# Shaping a nanobody against a CdiI immunity protein

Target, a CdiI immunity protein domain-containing protein from Burkholderiaceae: MLPDRYPRMYEIFGAYLNQDYDLWGTTIPQIVCCYKEDSPREYHRELIDEIDQFMSEHPTDLDSAFEIEYDTGFSPTLWGYTTASFFEELKRLLRD

Starting nanobody, numbered sequentially: EVQLVESGGGVVQPGGSLRLSCAASGFIIRIANMSWVRQAPGKGPEWVSSIEFEDGKTLYADSVKGRFTISRDNSKNTLYLQMNSLRPEDTALYYCAKENPFRNDIIKSSQGTLVTVSS

Folding the sequences together gives this model.
């Protein structure tokens, strides 16, 4: 079930990290760079906080929670990540 | 690939009703800003209605307020436009669109379904 408390996650997955990701780039850093250029800077910190909270709310079910809510064909495993390592990479890119 | 496939258009008499559907794939409709846009013959596109992901807030053009209702069914990944009290000036090609949350532009749109309101 989807809480509306993760609007920054909705924005990045709804518009950037989905089956049309190649509108923005061919690598995760390229796609995230487009998100960062388009979005307000304060949203990057908010997204990091949302990722942390999402992970803390799903300590044993992170993969399934992510797949249910945000994955419509954009799969971290196809890019060589676990869900957790994907979230860590996103946070790293957002801090940069 | 993100796809938007609309249906439900047709011919209806003034005062009648139609319900348009827009089935989405390649993304989750619940987490996107979605809109309906129409284009009457010989005219440019006109925004009709939007539904925002964050709180589900709905917005309408003044010309359709009180007559049209935008909604979504997240379990079917589908957007709807209920059109009541139709008028001849509502005649147009109607299409749904996925909007960028940060820019005032459309990321992807459907091809459109024709709504004709005439006696």
């Amino acid at each position: 079930m989807l809480p509306d408390r993760y609007p920054r996650m909705y924005e990045i997955f709804g518009a950037y990290l989905n089956q049309d990701y190649d509108l923005w780039g061919t690598t995760i850093p390229q796609i995230v760079c487009c998100y960062k250029e388009d979005s307000p800077r304060e949203y990057h910190r908010e997204l990091i906080d949302e990722i942390d909270q999402f992970m803390s709310e799903h300590p044993t079910d992170l993969d399934s929670a992510f797949e249910i809510e945000y994955d419509t064909g954009f799969s971290p495993t196809l890019w060589g990540y676990t869900t957790a390592s994907f979230f860590e990479e996103l946070k790293r890119l957002l801090r940069d | 690939e993100v796809q938007l496939v609309e249906s439900g258009g047709g011919v209806v008499q003034p005062g009648g009703s139609l319900r348009l559907s827009c089935a989405a794939s390649g993304f989750i409709i619940r987490i996107a800003n979605m809109s309906w846009v129409r284009q009457a013959p010989g005219k440019g596109p006109e925004w009709v209605s939007s539904i925002e992901f964050e709180d589900g807030k709905t917005l309408y053009a003044d010309s359709v307020k009180g007559r049209f209702t935008i909604s979504r069914d997240n379990s079917k990944n589908t957007l709807y436009l209920q059109m009541n009290s139709l008028r001849p000036e509502d005649t147009a090609l109607y299409y749904c669109a996925k909007e960028n949350p940060f820019r005032n532009d459309i990321i992807k749109s459907s091809q459109g379904t024709l709504v004709t309101v005439s006696s």

All structures and outcomes here are computed rather than measured, so real binding may differ.

## 1. Pro101→Tyr

The nanobody's Pro101 rests against the target's helical Glu11 and Ala15. What does tyrosine do here?

Prediction: Binding is sharply reduced in silico, and the starting design remains the template. No reliable pose emerges; the larger ring probably cannot fit against the helix.

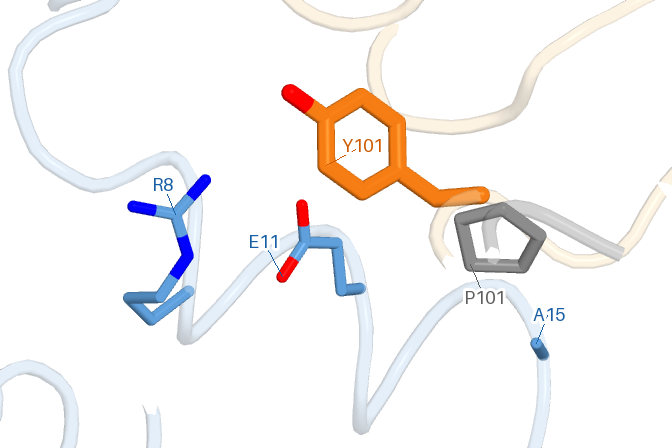
Pro101→Tyr overlaid on the template's pose, with the old side chain gray, the new one orange, and target Arg8, Glu11 and Ala15 blue. Throughout, dashed lines are the polar contacts of just the one model drawn; only those that persist from model to model count as bonds in the text.

## 2. Phe27→Leu and Ile31→Leu

Phe27's backbone hydrogen-bonds to target Thr72, while Ile31 touches target Tyr10, Phe13, Gly14 and Tyr70. Can leucine serve at both positions?

Prediction: The candidate is expected to bind far worse and is dropped. Its placement is uncertain, so contacts cannot show which substitution is responsible.

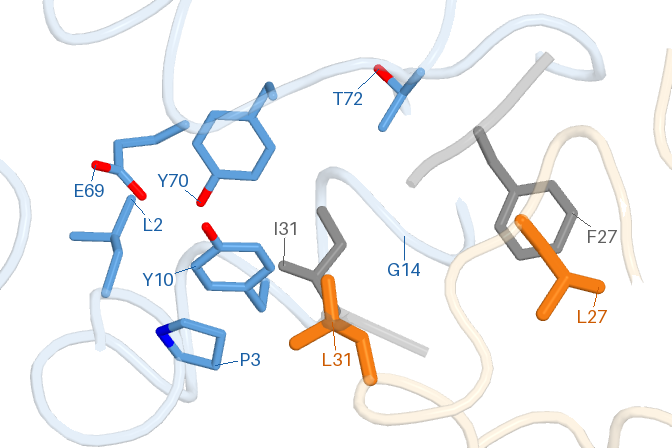
Phe27→Leu and Ile31→Leu near target Tyr10, Gly14, Tyr70 and Thr72.

## 3. Ile28→Lys and Ile107→Leu

Ile28 lies against target Tyr70 and Thr72, and Ile107 against target Ala15. How do lysine and leucine compare?

Prediction: The modelled interface improves, making this the template. Lys28 adds contact with target Glu69 and a hydrogen bond to Ile68's backbone, while Leu107 also reaches target Trp24. Either gain could explain the result.

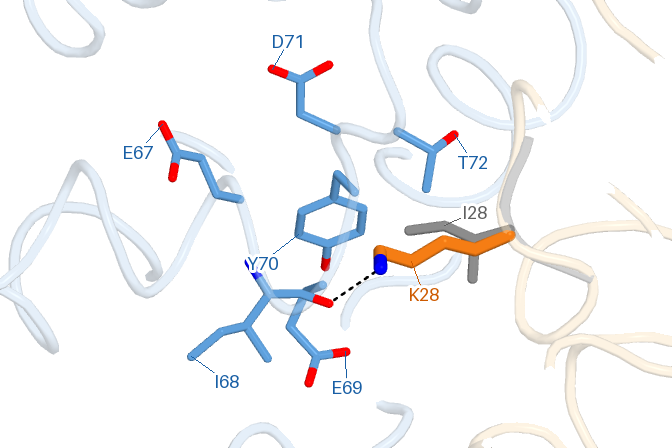
Ile28→Lys beside target Glu67 through Thr72.

## 4. Ile31→Phe

Ile31 now touches target Tyr10, Phe13 and Gly14. What does an aromatic ring change?

Prediction: Computed binding is essentially unchanged, and the template stays. Phe31 reaches target Tyr70, apparently without much net benefit.

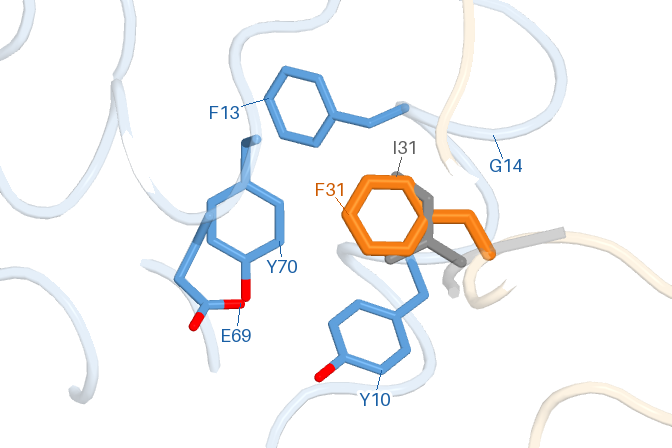
Ile31→Phe among target Tyr10, Phe13, Gly14 and Tyr70.

## 5. Arg30→Trp and Phe53→Leu

Arg30 forms salt bridges with target Asp4 and Glu69 and hydrogen-bonds to Tyr10. Phe53 covers target Pro7, Tyr10 and Glu11. What follows from replacing both?

Prediction: This candidate outperforms in silico and becomes the template. Trp30 lies against target Tyr10 and Glu69, hydrogen-bonding to the latter, while Leu53 gives up target Pro7. The broad indole may offset the lost salt bridges, though its contribution is not isolated.

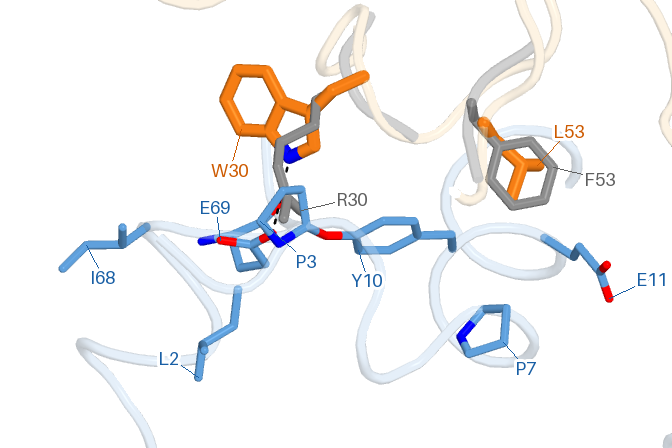
Arg30→Trp and Phe53→Leu near target Pro7, Tyr10, Glu11 and Glu69.

## 6. Leu53→Phe and Arg103→Tyr

Leu53 touches target Tyr10 and Glu11; Arg103 touches target Trp24 and pairs with Asp38. How do two aromatics fare?

Prediction: Modelled binding is reduced, so neither is kept. Phe53 regains target Pro7, but Tyr103 loses target Trp24 and the Asp38 salt bridge, plausibly the greater cost.

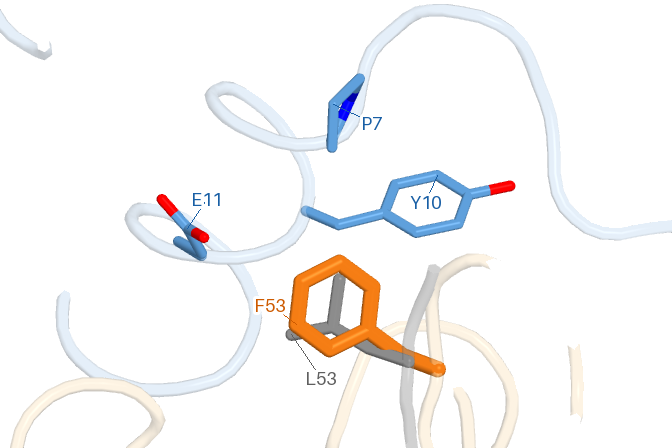
Leu53→Phe beside target Pro7, Tyr10 and Glu11.

## 7. Ile31→Phe

With Trp30 and Leu53 in the nanobody, Ile31 contacts target Tyr10, Phe13, Gly14 and Tyr70. What does phenylalanine do in this setting?

Prediction: The candidate is predicted to bind more tightly and becomes the template. Phe31 adds target Thr72, and Lys28 gains hydrogen bonds to the target backbone at Ile68 and Glu69. The same substitution is neutral in candidate 4, so its value appears to depend on its neighbours.

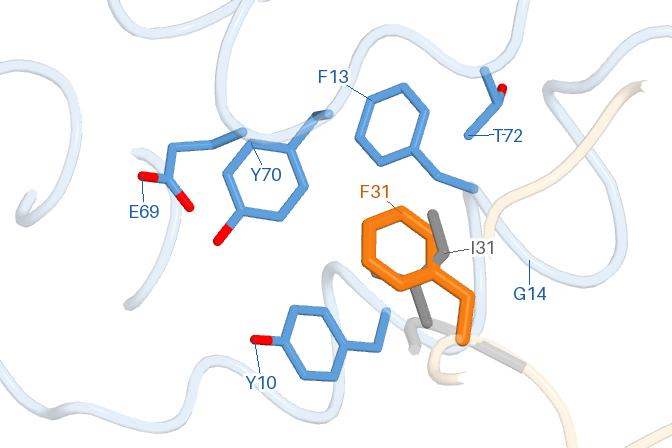
Ile31→Phe with target Tyr10, Phe13, Tyr70 and Thr72.

## 8. Lys98→His and Phe102→Leu

Lys98 hydrogen-bonds to target Gly14's backbone. Phe102 nestles among target Glu11, Tyr16, Tyr35, Asp38, Ser39, Pro40 and Tyr43. Can histidine and leucine stand in?

Prediction: The modelled interface deteriorates, and the template stands. His98 keeps the hydrogen bond, but Leu102 loses target Glu11 and Pro40, suggesting an underfilled pocket.

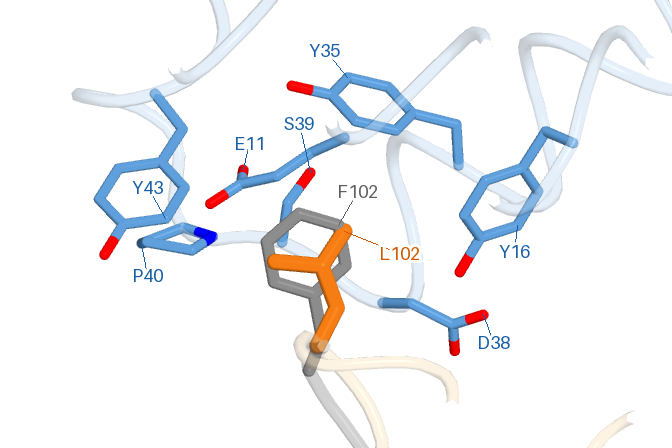
Phe102→Leu among target Glu11, Tyr16, Tyr35, Pro40 and Tyr43.

## 9. Phe31→Leu and Lys108→Tyr

Phe31 sits between target Tyr10 and Tyr70, and Lys108 forms a salt bridge with target Asp20. What happens when both change?

Prediction: Expected binding is much weaker, with no dependable pose, and the pair is discarded. Losing the salt bridge may matter, but the effects cannot be separated.

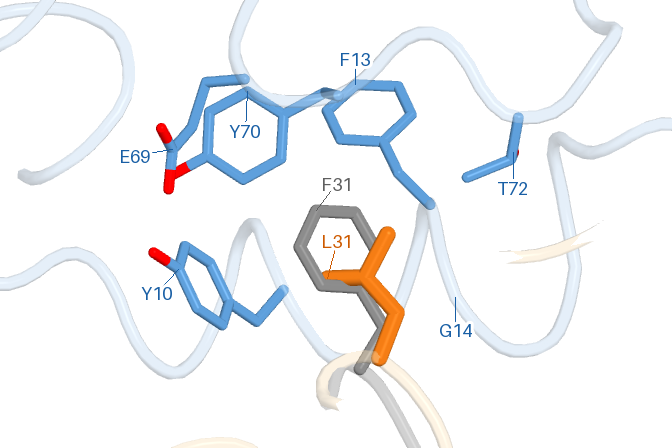
Phe31→Leu near target Tyr10, Phe13 and Tyr70.

## 10. Asn104→Gly

Asn104 makes no lasting contact with the target. Does removing its side chain matter?

Prediction: Computed binding is improved, and Gly104 joins the template. It has no stable contact either, so contacts do not explain the gain. Glycine may ease backbone strain in the loop carrying the nanobody's Phe102.

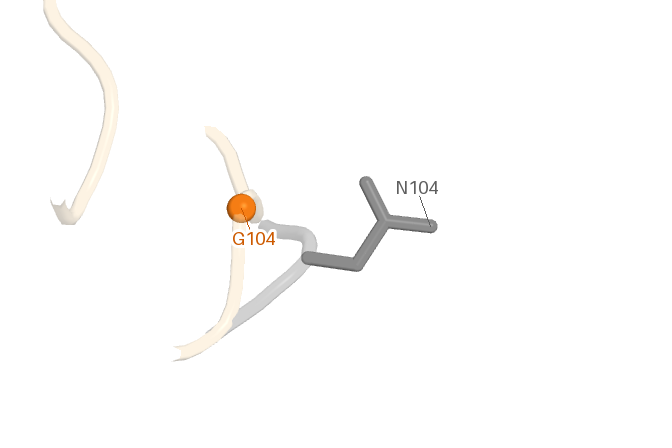
Asn104→Gly, with no target residue close enough to draw.

## 11. Gly26→Ser

Gly26 shares a backbone-to-backbone hydrogen bond with Gln19 in a target loop. What does a small side chain do?

Prediction: The candidate underperforms badly in silico and is set aside. Ser26 only grazes target Gln19, and Lys28 loses its hydrogen bonds too. The position probably needs glycine's size or backbone freedom.

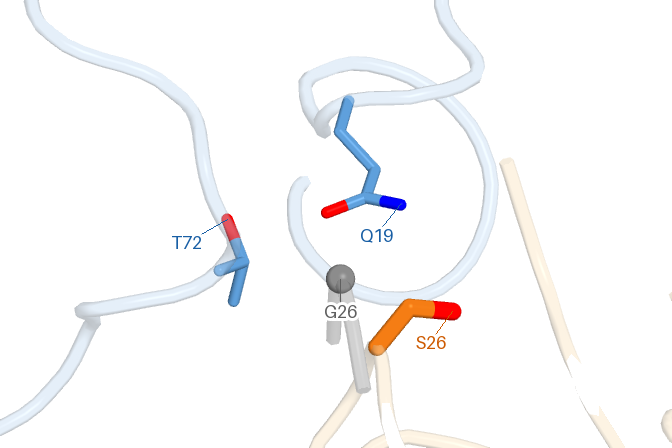
Gly26→Ser beside target Gln19 and Thr72.

## 12. Phe31→Arg and Lys98→Arg

Phe31 occupies the target's aromatic patch around Phe13, and Lys98 bonds to target Gly14. Does arginine suit these sites?

Prediction: Modelled binding falls steeply, leaving the template in place. No convincing pose forms. Burying a charge at position 31 is a plausible cause, although Arg98 may contribute.

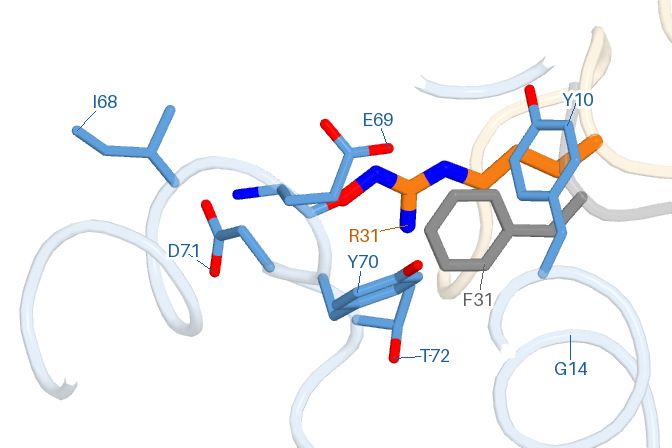
Phe31→Arg near target Tyr10, Gly14, Glu69 and Tyr70.

## 13. Phe27→Thr and Pro101→Gly

Phe27 brushes target Gly14, Asn18 and Thr72, while Pro101 meets target Glu11 and Ala15. How do smaller residues fare?

Prediction: The pair is predicted to bind far worse and is not retained. With no settled pose, lost packing and a looser loop are only possible explanations.

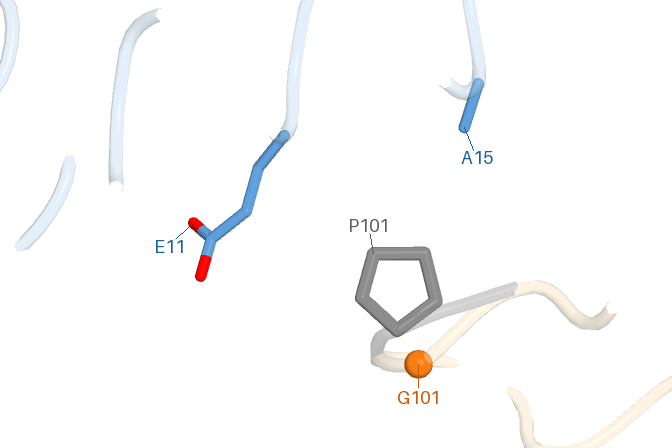
Pro101→Gly beside target Glu11 and Ala15.

## 14. Phe27→Thr

What if only Phe27, with those same light contacts, becomes threonine?

Prediction: The modelled interface deteriorates severely, so Phe27 stays. Thr27 holds no consistent contact, and the nanobody's hydrogen bonds from Gly26 to target Gln19 and from Lys28 to target Glu69 vanish. The ring likely braces its own loop, positioning its neighbours.

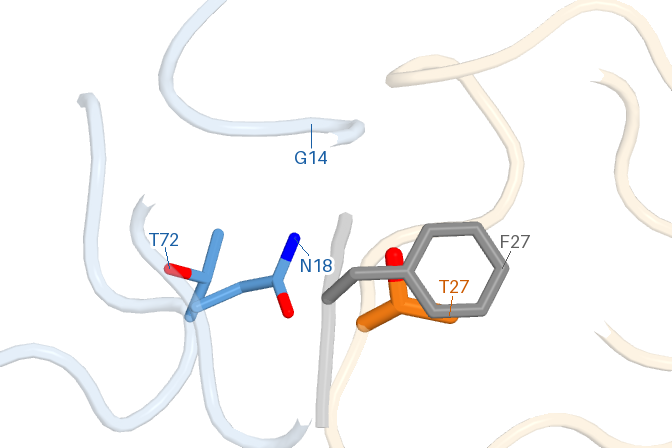
Phe27→Thr near target Gly14, Asn18 and Thr72.

## 15. Phe31→Leu and Asp55→Val

Phe31 spans the target's aromatic patch and Thr72; Asp55 has no regular partner on the target. What do two aliphatic residues bring?

Prediction: Expected binding is about the same, and the template is retained. Leu31 keeps the patch but loses target Thr72. Trp30 gains hydrogen bonds to target Glu69, perhaps balancing those Lys28 loses. This tolerance points toward Lys108→Tyr as candidate 9's main problem.

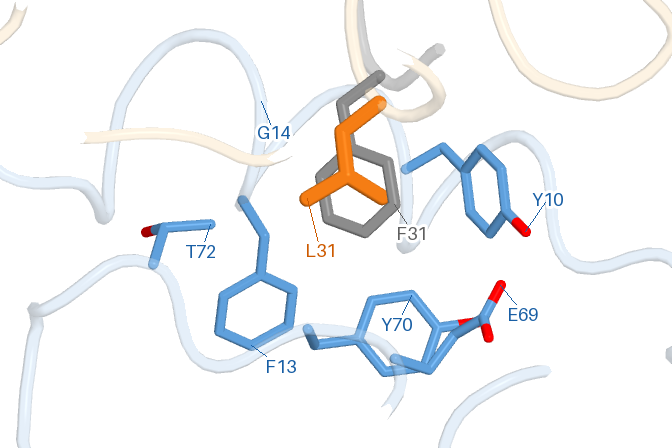
Phe31→Leu with target Tyr10, Glu69, Tyr70 and Thr72.

## 16. Glu54→Phe and Asp55→Gly

Glu54 leans on target Tyr10, while Asp55 lacks a stable contact. What comes of removing both acids?

Prediction: The candidate is predicted to bind more weakly and is dropped. Phe54 trades target Tyr10 for Pro3, Pro7 and Glu11. That exchange may be unfavorable, or Gly55 may loosen the loop.

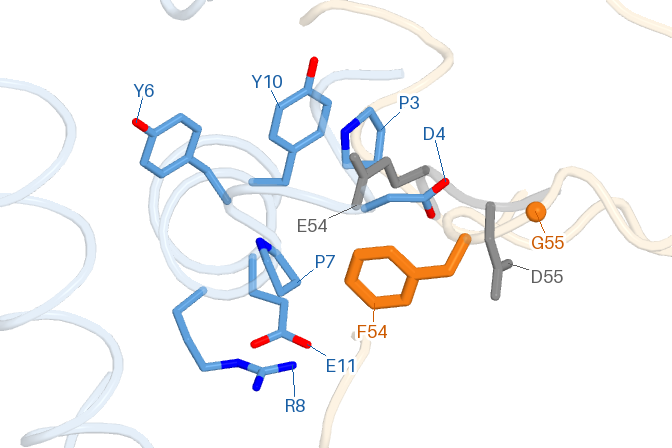
Glu54→Phe and Asp55→Gly near target Pro3, Pro7, Tyr10 and Glu11.

## 17. Trp30→Ile and Phe31→Leu

Trp30 touches target Tyr10, next to Phe31 on the aromatic patch. How much do their rings matter?

Prediction: Computed binding holds roughly level, and the template stays. Ile30 keeps target Tyr10, and Leu31 loses only target Thr72, so aliphatic packing seems sufficient in this combination.

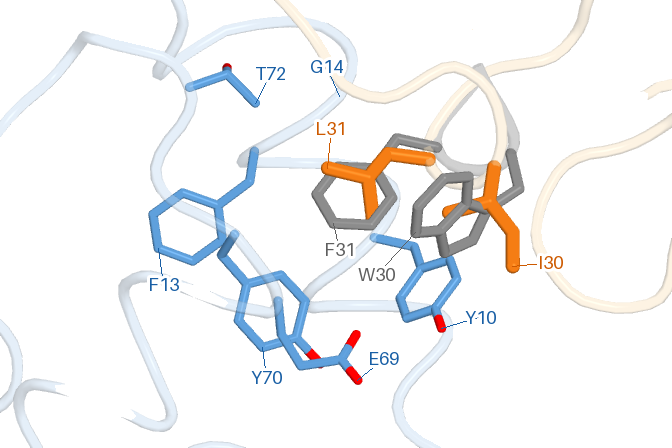
Trp30→Ile and Phe31→Leu beside target Tyr10, Phe13 and Tyr70.

## 18. Lys28→Tyr and Phe102→Val

Lys28 bonds to the target backbone at Ile68 and Glu69, and Phe102 fills the tyrosine-lined pocket. How do tyrosine and valine compare?

Prediction: The candidate greatly underperforms in silico and is not kept. Tyr28 merely skims target Asp71, and Val102 falls short of target Pro40 and Tyr43. Two anchors probably weaken together.

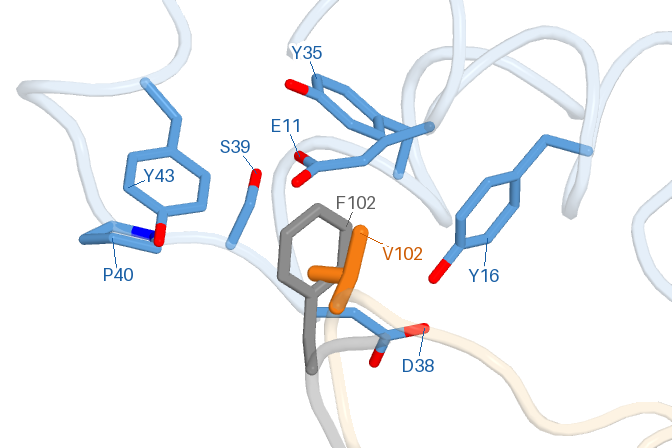
Phe102→Val among target Tyr16, Tyr35, Pro40 and Tyr43.

## What the predictions favor

Candidate 10 is the best overall, predicted to bind far better than the start, with a confidently modelled interface. It carries Ile28→Lys, Arg30→Trp, Ile31→Phe, Phe53→Leu, Asn104→Gly and Ile107→Leu.

Its sequence: EVQLVESGGGVVQPGGSLRLSCAASGFKIWFANMSWVRQAPGKGPEWVSSIELEDGKTLYADSVKGRFTISRDNSKNTLYLQMNSLRPEDTALYYCAKENPFRGDILKSSQGTLVTVSS

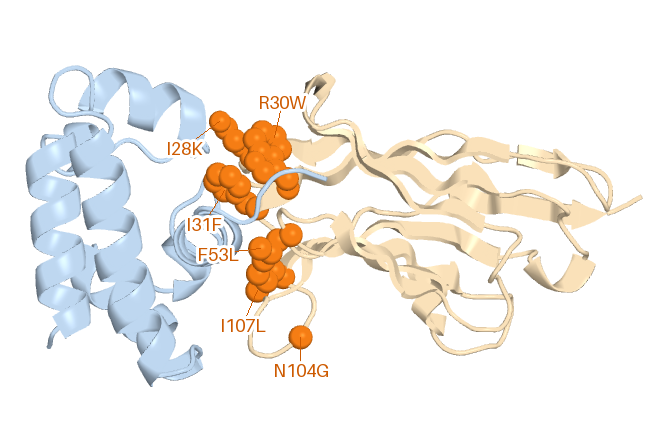
The whole complex, with the target pale blue, the nanobody pale orange and side chains that differ from the start as orange spheres.

The predictions favor two hydrophobic anchors on the nanobody: phenylalanine at 102, among target Tyr16, Tyr35 and Tyr43, and phenylalanine or, in some settings, leucine at 31, against target Tyr10, Phe13 and Tyr70. Nonpolar residues at binder positions 30, 53 and 107 extend this packing.

Around them, the favored side chains are positive. The nanobody's Lys28 and Lys98 bond to the target backbone, while its Arg103 and Lys108 pair with target Asp38 and Asp20. These preferences, like that for Phe102, rest on paired substitutions and are less certain.

Loop shape appears to matter as well, favoring Gly26, Phe27, Pro101 and Gly104 in the binder. The predictions argue against adding a side chain at 26, shrinking 27 or 102, placing bulk at 101, or burying a charge at 31.